User: The target is a Nudix hydrolase domain-containing protein from Burkholderia ubonensis.

Target sequence: MSIRQIATGHMSPKQMDCAFLWLYCMDGRPYKKYLGEGVPSTMPMVLALLRWDGRFGTMGGKLDPGESLHEALSRESCEEANFWLPKDAELEALGTFQDGDWHIHSFALEVSYAELVEARAKASSSSSQASPECAGWVIAPMGDYRPEEDGPRGVDAFLANHFASTAKLEFEVLLSKIRARALVSLT

Starting binder sequence: DDIEYILIAVVSKAANKVAKNFDDLPETKTKTYKLKLKDGSKIEIDVDIIKEGDGASLTATVRREQ

Backbone model:
Amino acid sequence: MSIRQIATGHMSPKQMDCAFLWLYCMDGRPYKKYLGEGVPSTMPMVLALLRWDGRFGTMGGKLDPGESLHEALSRESCEEANFWLPKDAELEALGTFQDGDWHIHSFALEVSYAELVEARAKASSSSSQASPECAGWVIAPMGDYRPEEDGPRGVDAFLANHFASTAKLEFEVLLSKIRARALVSLT
Amino acid sequence: DDIEYILIAVVSKAANKVAKNFDDLPETKTKTYKLKLKDGSKIEIDVDIIKEGDGASLTATVRREQ
Repeated sequence: MSIRQIATGHMSPKQMDCAFLWLYCMDGRPYKKYLGEGVPSTMPMVLALLRWDGRFGTMGGKLDPGESLHEALSRESCEEANFWLPKDAELEALGTFQDGDWHIHSFALEVSYAELVEARAKASSSSSQASPECAGWVIAPMGDYRPEEDGPRGVDAFLANHFASTAKLEFEVLLSKIRARALVSLT
Repeated sequence: DDIEYILIAVVSKAANKVAKNFDDLPETKTKTYKLKLKDGSKIEIDVDIIKEGDGASLTATVRREQ
């Protein structure tokens, strides 16, 4: 089984760089009706941006001249979502992905469910300087719900949507890192 | 599918290290990760790293334990 990815954080020689941030939690509280019997009452969840073209993404954008990746994340998260990124935030690098000449530098930050809910509320406020392409913000499941005859629920239903640029690959890395935590012994 | 999640996480970890040391990275390199799963079994993952242009390609392969 083989997987390919370019070197994380490697800047574009053409200065065509974007930085993106996925906020997620491990203690999300899903609607219990769709959970299977005996399944924990919490699951991981992610904040996602619905674009006007119907595709999902997250907060972020092009680096300004002279910006570091962290500076760009801080500026874009504040402008798009009213989210203040702490200077000492422990960002998880998901990778650097290529879309043509663009280098897409993607990061994740774990927050509490309460913080994720607050972030969605702030991102949705009329005072937000949301991207002109933003149609809205949602909290999406990263866990499994009980399937139904008419199709998947939970993360599989979310993954069935269309994503912008490299956003699906970025989210799949995040999802895989979270799932790998459950499979590997803590040593 | 469980192994696939682990492979993706390991590739992401390896890619972060490559980015930190990119200028000193040889044209090809292999790094091996040894992991113990929650069921007590052990796996080894070889990550082949190849410089390509201004970046690197990483390929992860699981080696079976006997």

Expert: All structures and binding effects here are computed estimates that experiments would have to confirm.

User: The first mutant has leucine in place of Lys38, in a binder loop. The starting design has no reliable placement on the target, so its contacts are unknown. Is predicted binding up, down or flat?

Expert: Down. The mutant has no reliable placement either, so no contact explains the drop.

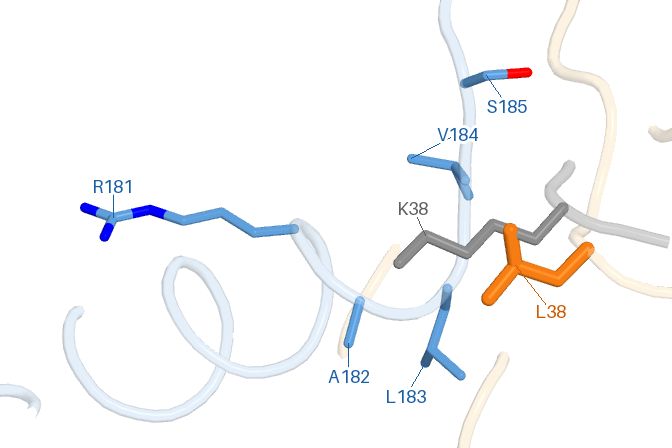
Leucine in place of Lys38 near target residues Arg181 to Ser185, with the old side chain gray, the new one orange and the target blue. Each close-up shows one of several predicted models, with close polar atoms joined by dashes; the discussion ignores those that don't recur across predictions.

User: Say we put leucine in place of Asp2, early in the binder's helix. Gain, loss or no real change in predicted binding?

Expert: Loss. Exchanging this charge for a hydrophobic group leaves the binding position uncertain.

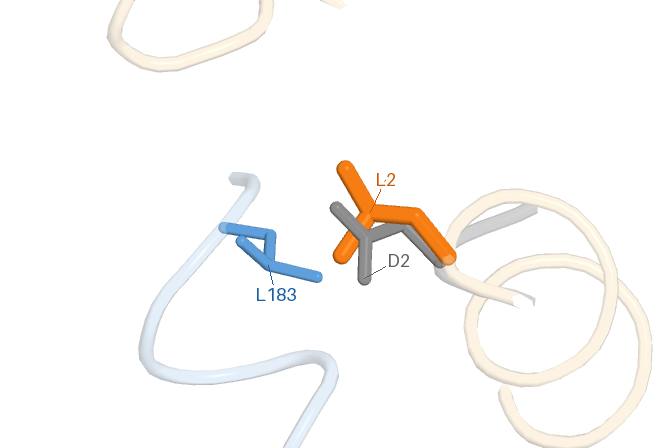
Leucine in place of Asp2, with target Leu183.

User: Do threonine in place of Tyr5, glutamine in place of Val11, glutamate in place of Lys38 and histidine in place of Thr61 make a better binder?

Expert: No, a worse one is predicted. The helix loses hydrophobic surface and the loop charge reverses, but with no settled pose the cause is unclear.

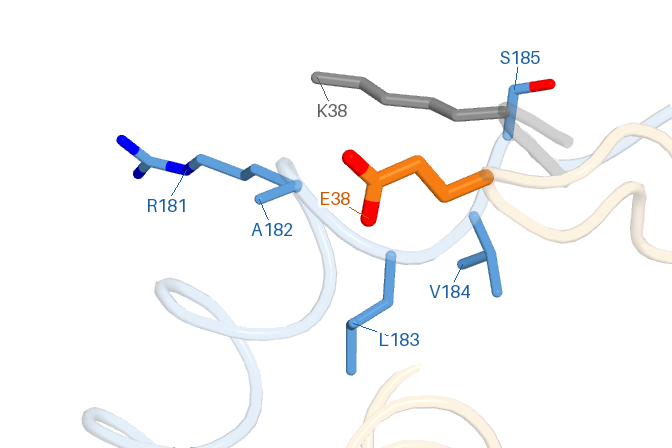
Glutamate in place of Lys38, with target Arg181 to Ser185.

User: I'm considering threonine in place of Ala15 in the helix, asparagine in place of Asp54 in a loop and arginine in place of Gly55 in the third strand. Better or worse than the running best?

Expert: Worse; predicted binding drops. There is still no dependable interface to interpret.

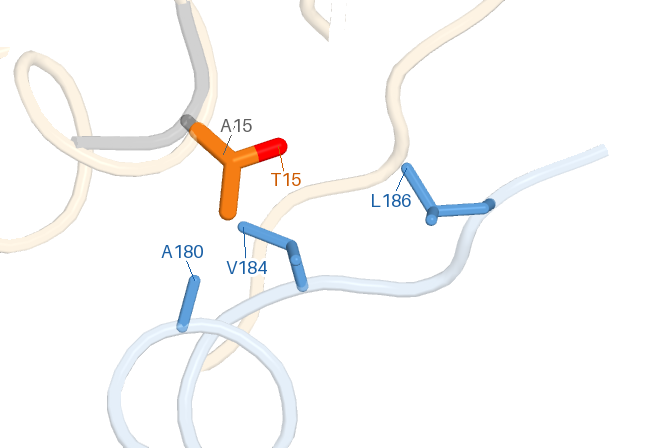
Threonine in place of Ala15, with target Ala180, Val184 and Leu186, the old binder laid onto the new pose.

User: Quick check on methionine in place of Asp2, glutamine in place of Ala19 and asparagine in place of Lys38: gain, loss or wash?

Expert: A predicted loss, again without a trustworthy pose. The starting design remains the running best.

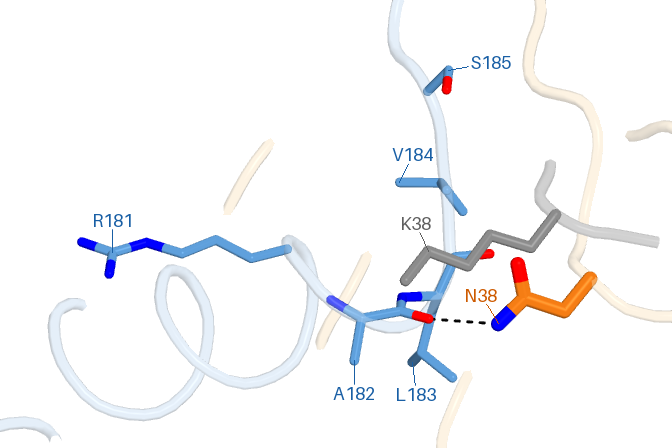
Asparagine in place of Lys38, with target Arg181 to Ser185.

User: Take glutamate in place of helix residue Asn16 and, in the strands, arginine in place of Lys51, asparagine in place of Gly55 and valine in place of Ser57. Is the predicted effect on affinity positive, negative or null?

Expert: Positive, and all four carry forward. The binder now has a credible pose. Glu16 rests against target Ala93, Val57 lies against target Arg4, and Asn55 brushes target Ala7, Thr8, His10, Gln98 and His103. Arg51 has no lasting contact. Valine favors strands and may steady this edge of the binder, though no mutation can be credited alone.

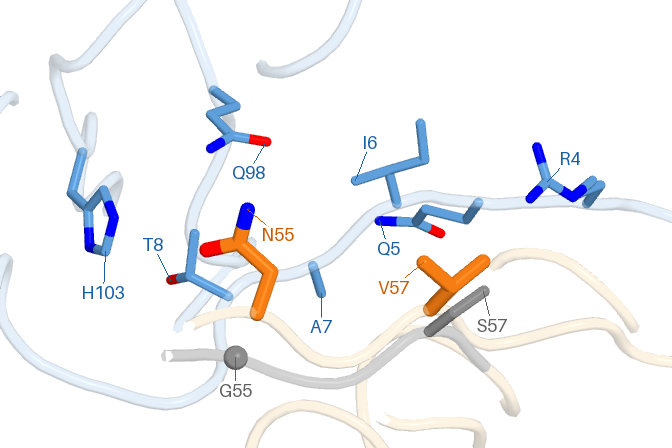
Valine in place of Ser57 and asparagine in place of Gly55, with target Arg4 to Thr8, Gln98 and His103.

User: Next is glycine in place of Ala19, a helix residue that only grazes target Gly9. Does predicted binding go up, down or stay flat?

Expert: Up, by a lot, and this becomes the running best. Gly19 lightly touches target Ala7 and Thr8. Binder Ala15 now sits against target Gln5 and forms a backbone hydrogen bond with target Thr8, while binder Val18 meets target Ala7. Glycine usually costs helix stability, but removing the methyl group probably lets the target's N-terminal segment lie closer.

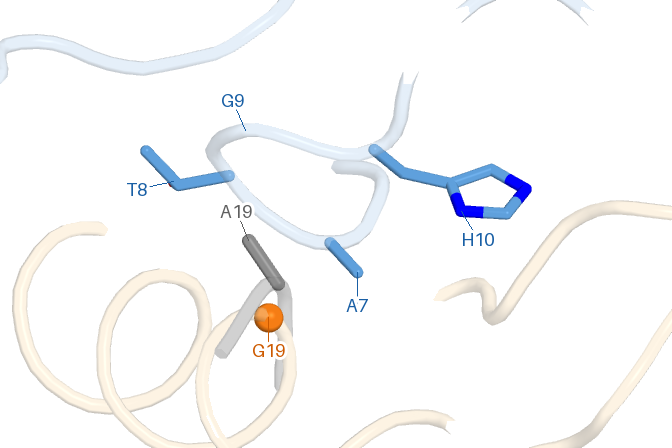
Glycine in place of Ala19, with target Ala7 to His10.

User: Suppose the helix gets phenylalanine in place of Leu7, glutamine in place of Ile8, proline in place of Ala9 and asparagine in place of Ala15. On the target, Leu7 touches Met1 to Ile3; Ile8 touches Ile3, Val173 and Ser176; Ala9 meets Lys177; and Ala15 holds Gln5 and Thr8. Gain, loss or no real change?

Expert: A large predicted loss, and the pose becomes unreliable. Proline may break the helix, and asparagine may crowd the close fit at position 15, but their effects can't be separated from the rest.

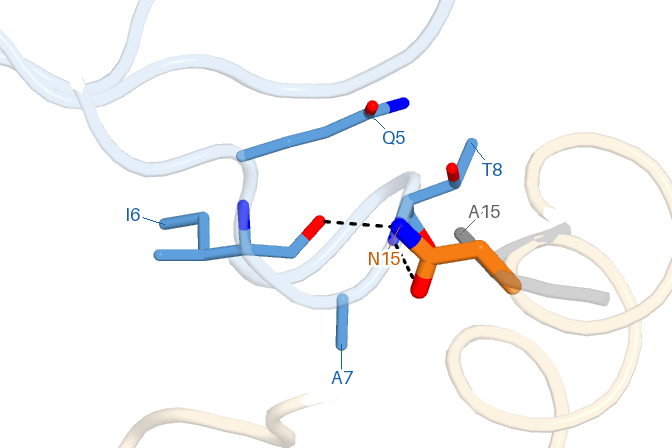
Asparagine in place of Ala15, with target Gln5 to Thr8.

User: Now asparagine in place of Tyr5, arginine in place of Ser12, alanine in place of Val57 and isoleucine in place of Leu58. Tyr5 lies against target Ser176 and Arg179, hydrogen bonding to the latter, and Ser12 bonds to target Leu94's backbone. Val57 touches target Arg4, while Leu58 contacts target Ile6 and pairs backbones with target Gln5. Is this a better binder?

Expert: No, it is predicted to be much worse. Asn5 hydrogen bonds to target Ser176 instead of Arg179, and Ala57 only skims target Arg4 and Gln5. Ile58 keeps the backbone pairing. Arg12 bonds to target Ala93's backbone and reaches target Leu94, Val173 and Lys177, but binder Ala9 and Ala15 lose their packing. The long arginine may displace the helix, while the smaller residues at 5 and 57 cover less surface.

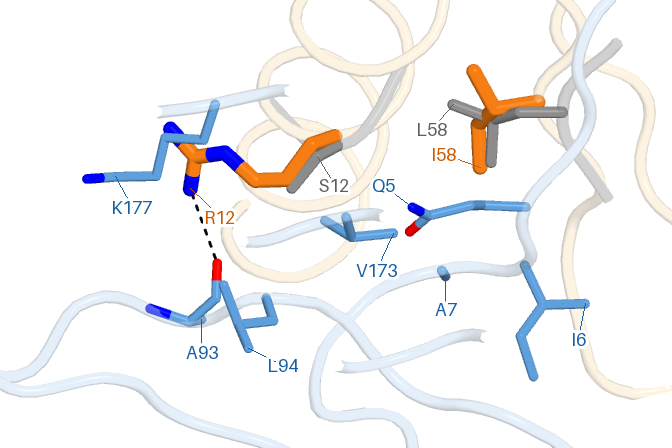
Arginine in place of Ser12 and isoleucine in place of Leu58, with target Gln5 to Ala7, Ala93, Leu94, Val173 and Lys177.

User: Should I order alanine in place of Ile8, phenylalanine in place of Leu35, aspartate in place of Glu52 and threonine in place of Val57? Ile8 sits on target Ile3, Val173 and Ser176, Leu35 grazes target Val184, Glu52 forms a salt bridge with target Arg4, and Val57 also touches that arginine. Better or worse?

Expert: Far worse in the predictions, with no dependable pose. Alanine may leave a gap, and the shorter aspartate may struggle to reach target Arg4, though neither is tested alone.

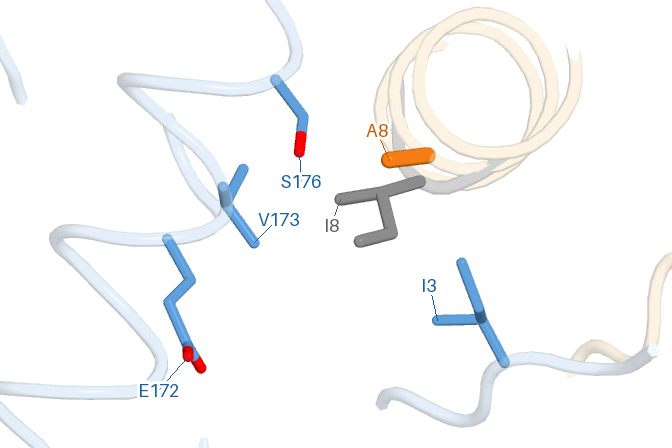
Alanine in place of Ile8, with target Ile3, Glu172, Val173 and Ser176.

User: How about alanine in place of Gly19, isoleucine in place of Phe22 and threonine in place of Val57? Gly19 brushes target Ala7 and Thr8, Phe22 covers target Ala7 and His10, and Val57 meets target Arg4. Gain, loss or wash?

Expert: A heavy predicted loss, with the placement uncertain again. Alanine reverses the earlier gain from glycine, making it a likely contributor, and losing the aromatic ring may add to the cost.

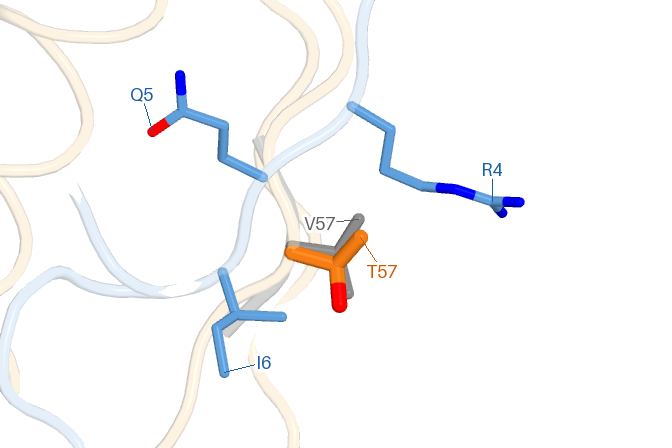
Threonine in place of Val57, with target Arg4 to Ile6.

User: Consider serine in place of Asp1, arginine in place of Leu7 and threonine in place of Ile8. Asp1 grazes target Met1, Leu7 lies on target Met1 to Ile3, and Ile8 touches target Ile3, Val173 and Ser176. Positive, negative or null for predicted affinity?

Expert: Positive, so these join the running best. Ser1 and Arg7 make no persistent contact, while binder Thr8 keeps target Val173 and Ser176. Packing on the target's first residues falls away, as does binder Leu58's packing on target Gln5. In exchange, binder Tyr5 reaches target Leu175, Asn55 meets target Ile6, and Glu16 gains a backbone hydrogen bond with target Thr8. Releasing the target's tip may let the rest seat better.

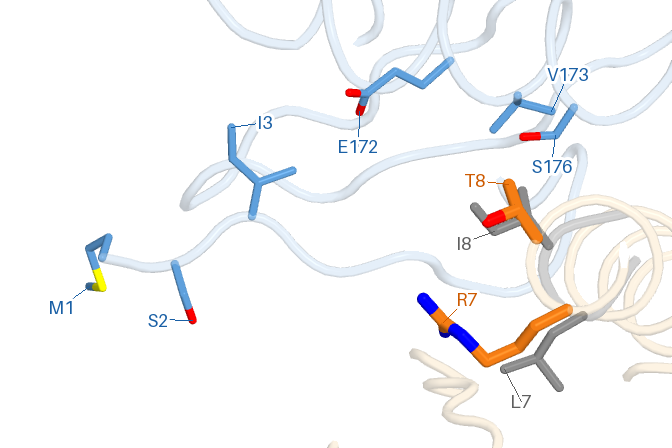
Threonine in place of Ile8 and arginine in place of Leu7, with target Met1 to Ile3, Glu172, Val173 and Ser176.

User: Then aspartate in place of Glu44, asparagine in place of Asp48 and glycine in place of Ala60, all strand positions with no regular target contact. Up, down or flat?

Expert: Flat; predicted binding is about the same, and the running best stays. The replacements also stay clear of the target, which probably explains it.

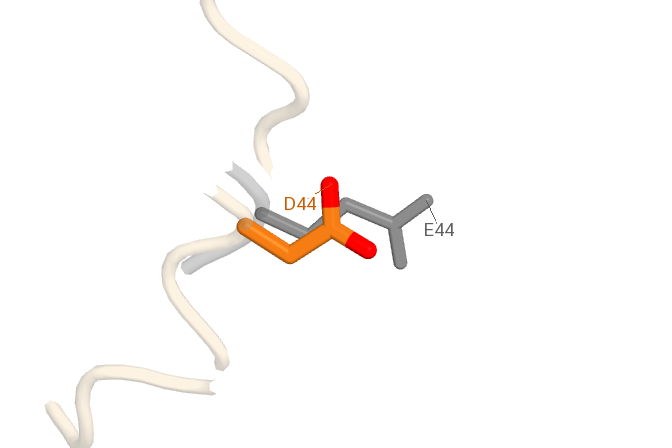
Aspartate in place of Glu44, with no target residue near enough to draw.

User: Say we add leucine in place of Lys13 in the helix, leucine in place of Lys31 in the first strand and isoleucine in place of Glu65 near the end. None steadily touches the target. Gain, loss or no real change?

Expert: A large predicted loss. The new residues make no steady contact either, yet binder Ala15's packing and Leu58's backbone bond, both with target Gln5, disappear. Replacing charges with hydrophobic groups may disturb the binder's shape, but direct contacts don't explain it.

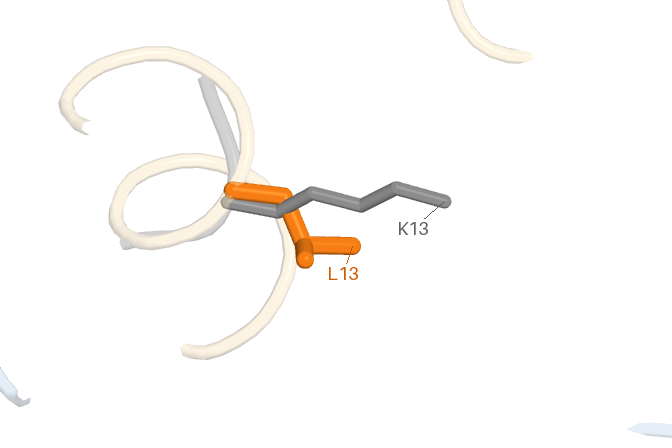
Leucine in place of Lys13, with no target residue near enough to draw.

User: Do alanine in place of Gly19, glycine in place of Asn55 and serine in place of Val57 improve the binder? Gly19 lies by target Ala7 and Thr8, Asn55 touches target Ile6 and hydrogen bonds to target His103, and Val57 rests on target Arg4.

Expert: No, it is predicted to be far worse, with no reliable pose. All three revert to starting residues, which probably crowds position 19 and weakens the strand's hold.

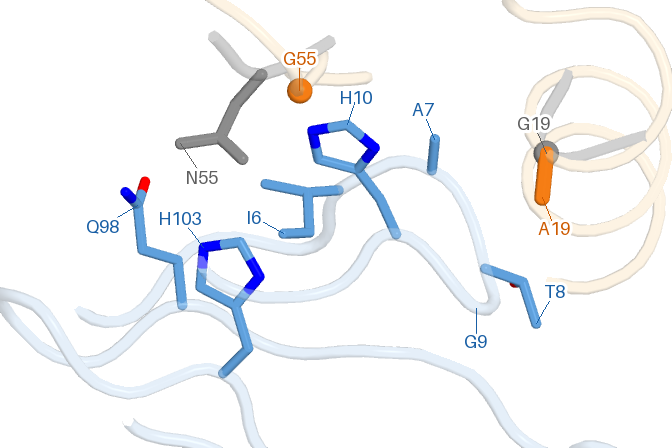
Glycine in place of Asn55 and alanine in place of Gly19, laid onto the earlier pose, with target Ile6 to His10, Gln98 and His103.

User: I'm weighing tryptophan in place of Tyr5, asparagine in place of Thr8, leucine in place of Gly19 and serine in place of Lys36. On the target, Tyr5 contacts Leu175, Ser176 and Arg179; binder Thr8 contacts Val173 and Ser176; Gly19 skims Ala7 and Thr8; and Lys36 pairs backbones with Ser185. Better or worse?

Expert: Much worse; predicted binding drops and the pose is in doubt. Leucine probably won't fit where even alanine is disfavored, and tryptophan lacks tyrosine's hydroxyl, though blame can't be assigned singly.

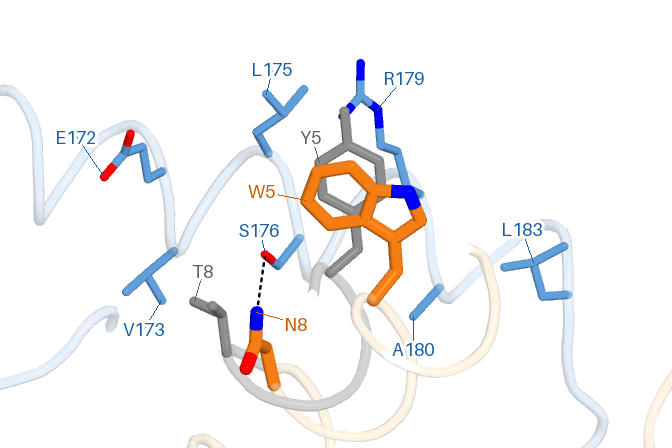
Tryptophan in place of Tyr5 and asparagine in place of Thr8, with target Glu172, Val173, Leu175, Ser176, Arg179, Ala180 and Leu183.

User: Another check: leucine in place of Lys31, threonine in place of Val57, glutamate in place of Thr61 and valine in place of Arg63. Of these strand residues, only Val57 steadily touches the target, at Arg4. Gain, loss or wash?

Expert: A predicted loss. Thr57 only grazes target Arg4 and Gln5, and the others remain out of contact. Binder Glu52's salt bridge to target Arg4 and Leu58's backbone bond to target Gln5 both go. Threonine has valine's shape but is more polar, which may loosen this edge, although Leu31 also appears in the earlier mutant that loses that backbone bond.

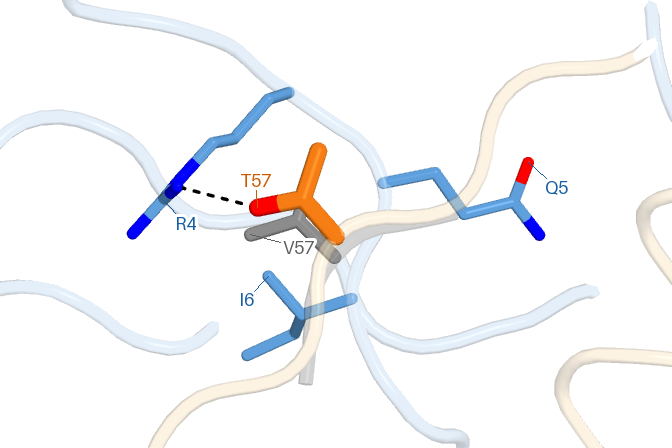
Threonine in place of Val57, with target Arg4 to Ile6.

User: Which design is best overall, and what does this target want?

Expert: The best carries Ser1, Arg7, Thr8, Glu16, Gly19, Arg51, Asn55 and Val57. It is predicted to bind far better than the start, with a well-defined interface.

Final sequence: SDIEYIRTAVVSKAAEKVGKNFDDLPETKTKTYKLKLKDGSKIEIDVDIIREGDNAVLTATVRREQ

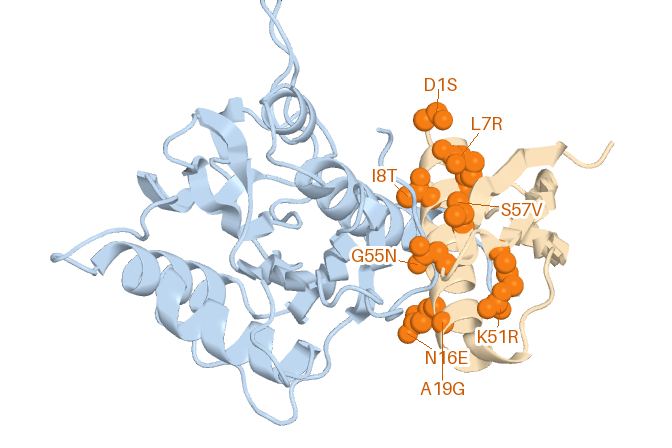
The whole final complex, with the target pale blue, the binder pale orange and side chains that differ from the start as orange spheres.

The predictions favor holding the target's N-terminal segment between the binder's helix and third strand. Binder Ala56 and Leu58 pair backbones with target Ala7 and Gln5. Target Arg4 suits hydrophobic Val57 beside acidic Glu52, and target His103 takes a hydrogen bond from Asn55. The helix appears to need small residues at 15 and especially 19, with hydrophobic Val18 and Phe22 covering target Ala7.

Against the target's C-terminal helix, the favored binder has aromatic Tyr5 at Arg179, compact branched Thr8 at Val173, small Ala9 at Lys177 and hydrophobic Ile6 at Leu183. Binder Lys36 and Lys38 add backbone bonds to target Ser185 and Leu183, and Ser12 bonds to target Leu94's backbone.

The predictions argue against anything larger than glycine at 19, small or polar replacements for Val57, proline within the helix, and hydrophobic swaps for charged residues outside the interface. Only the benefit of Gly19 is isolated; the other preferences are inferred from contacts and grouped mutations.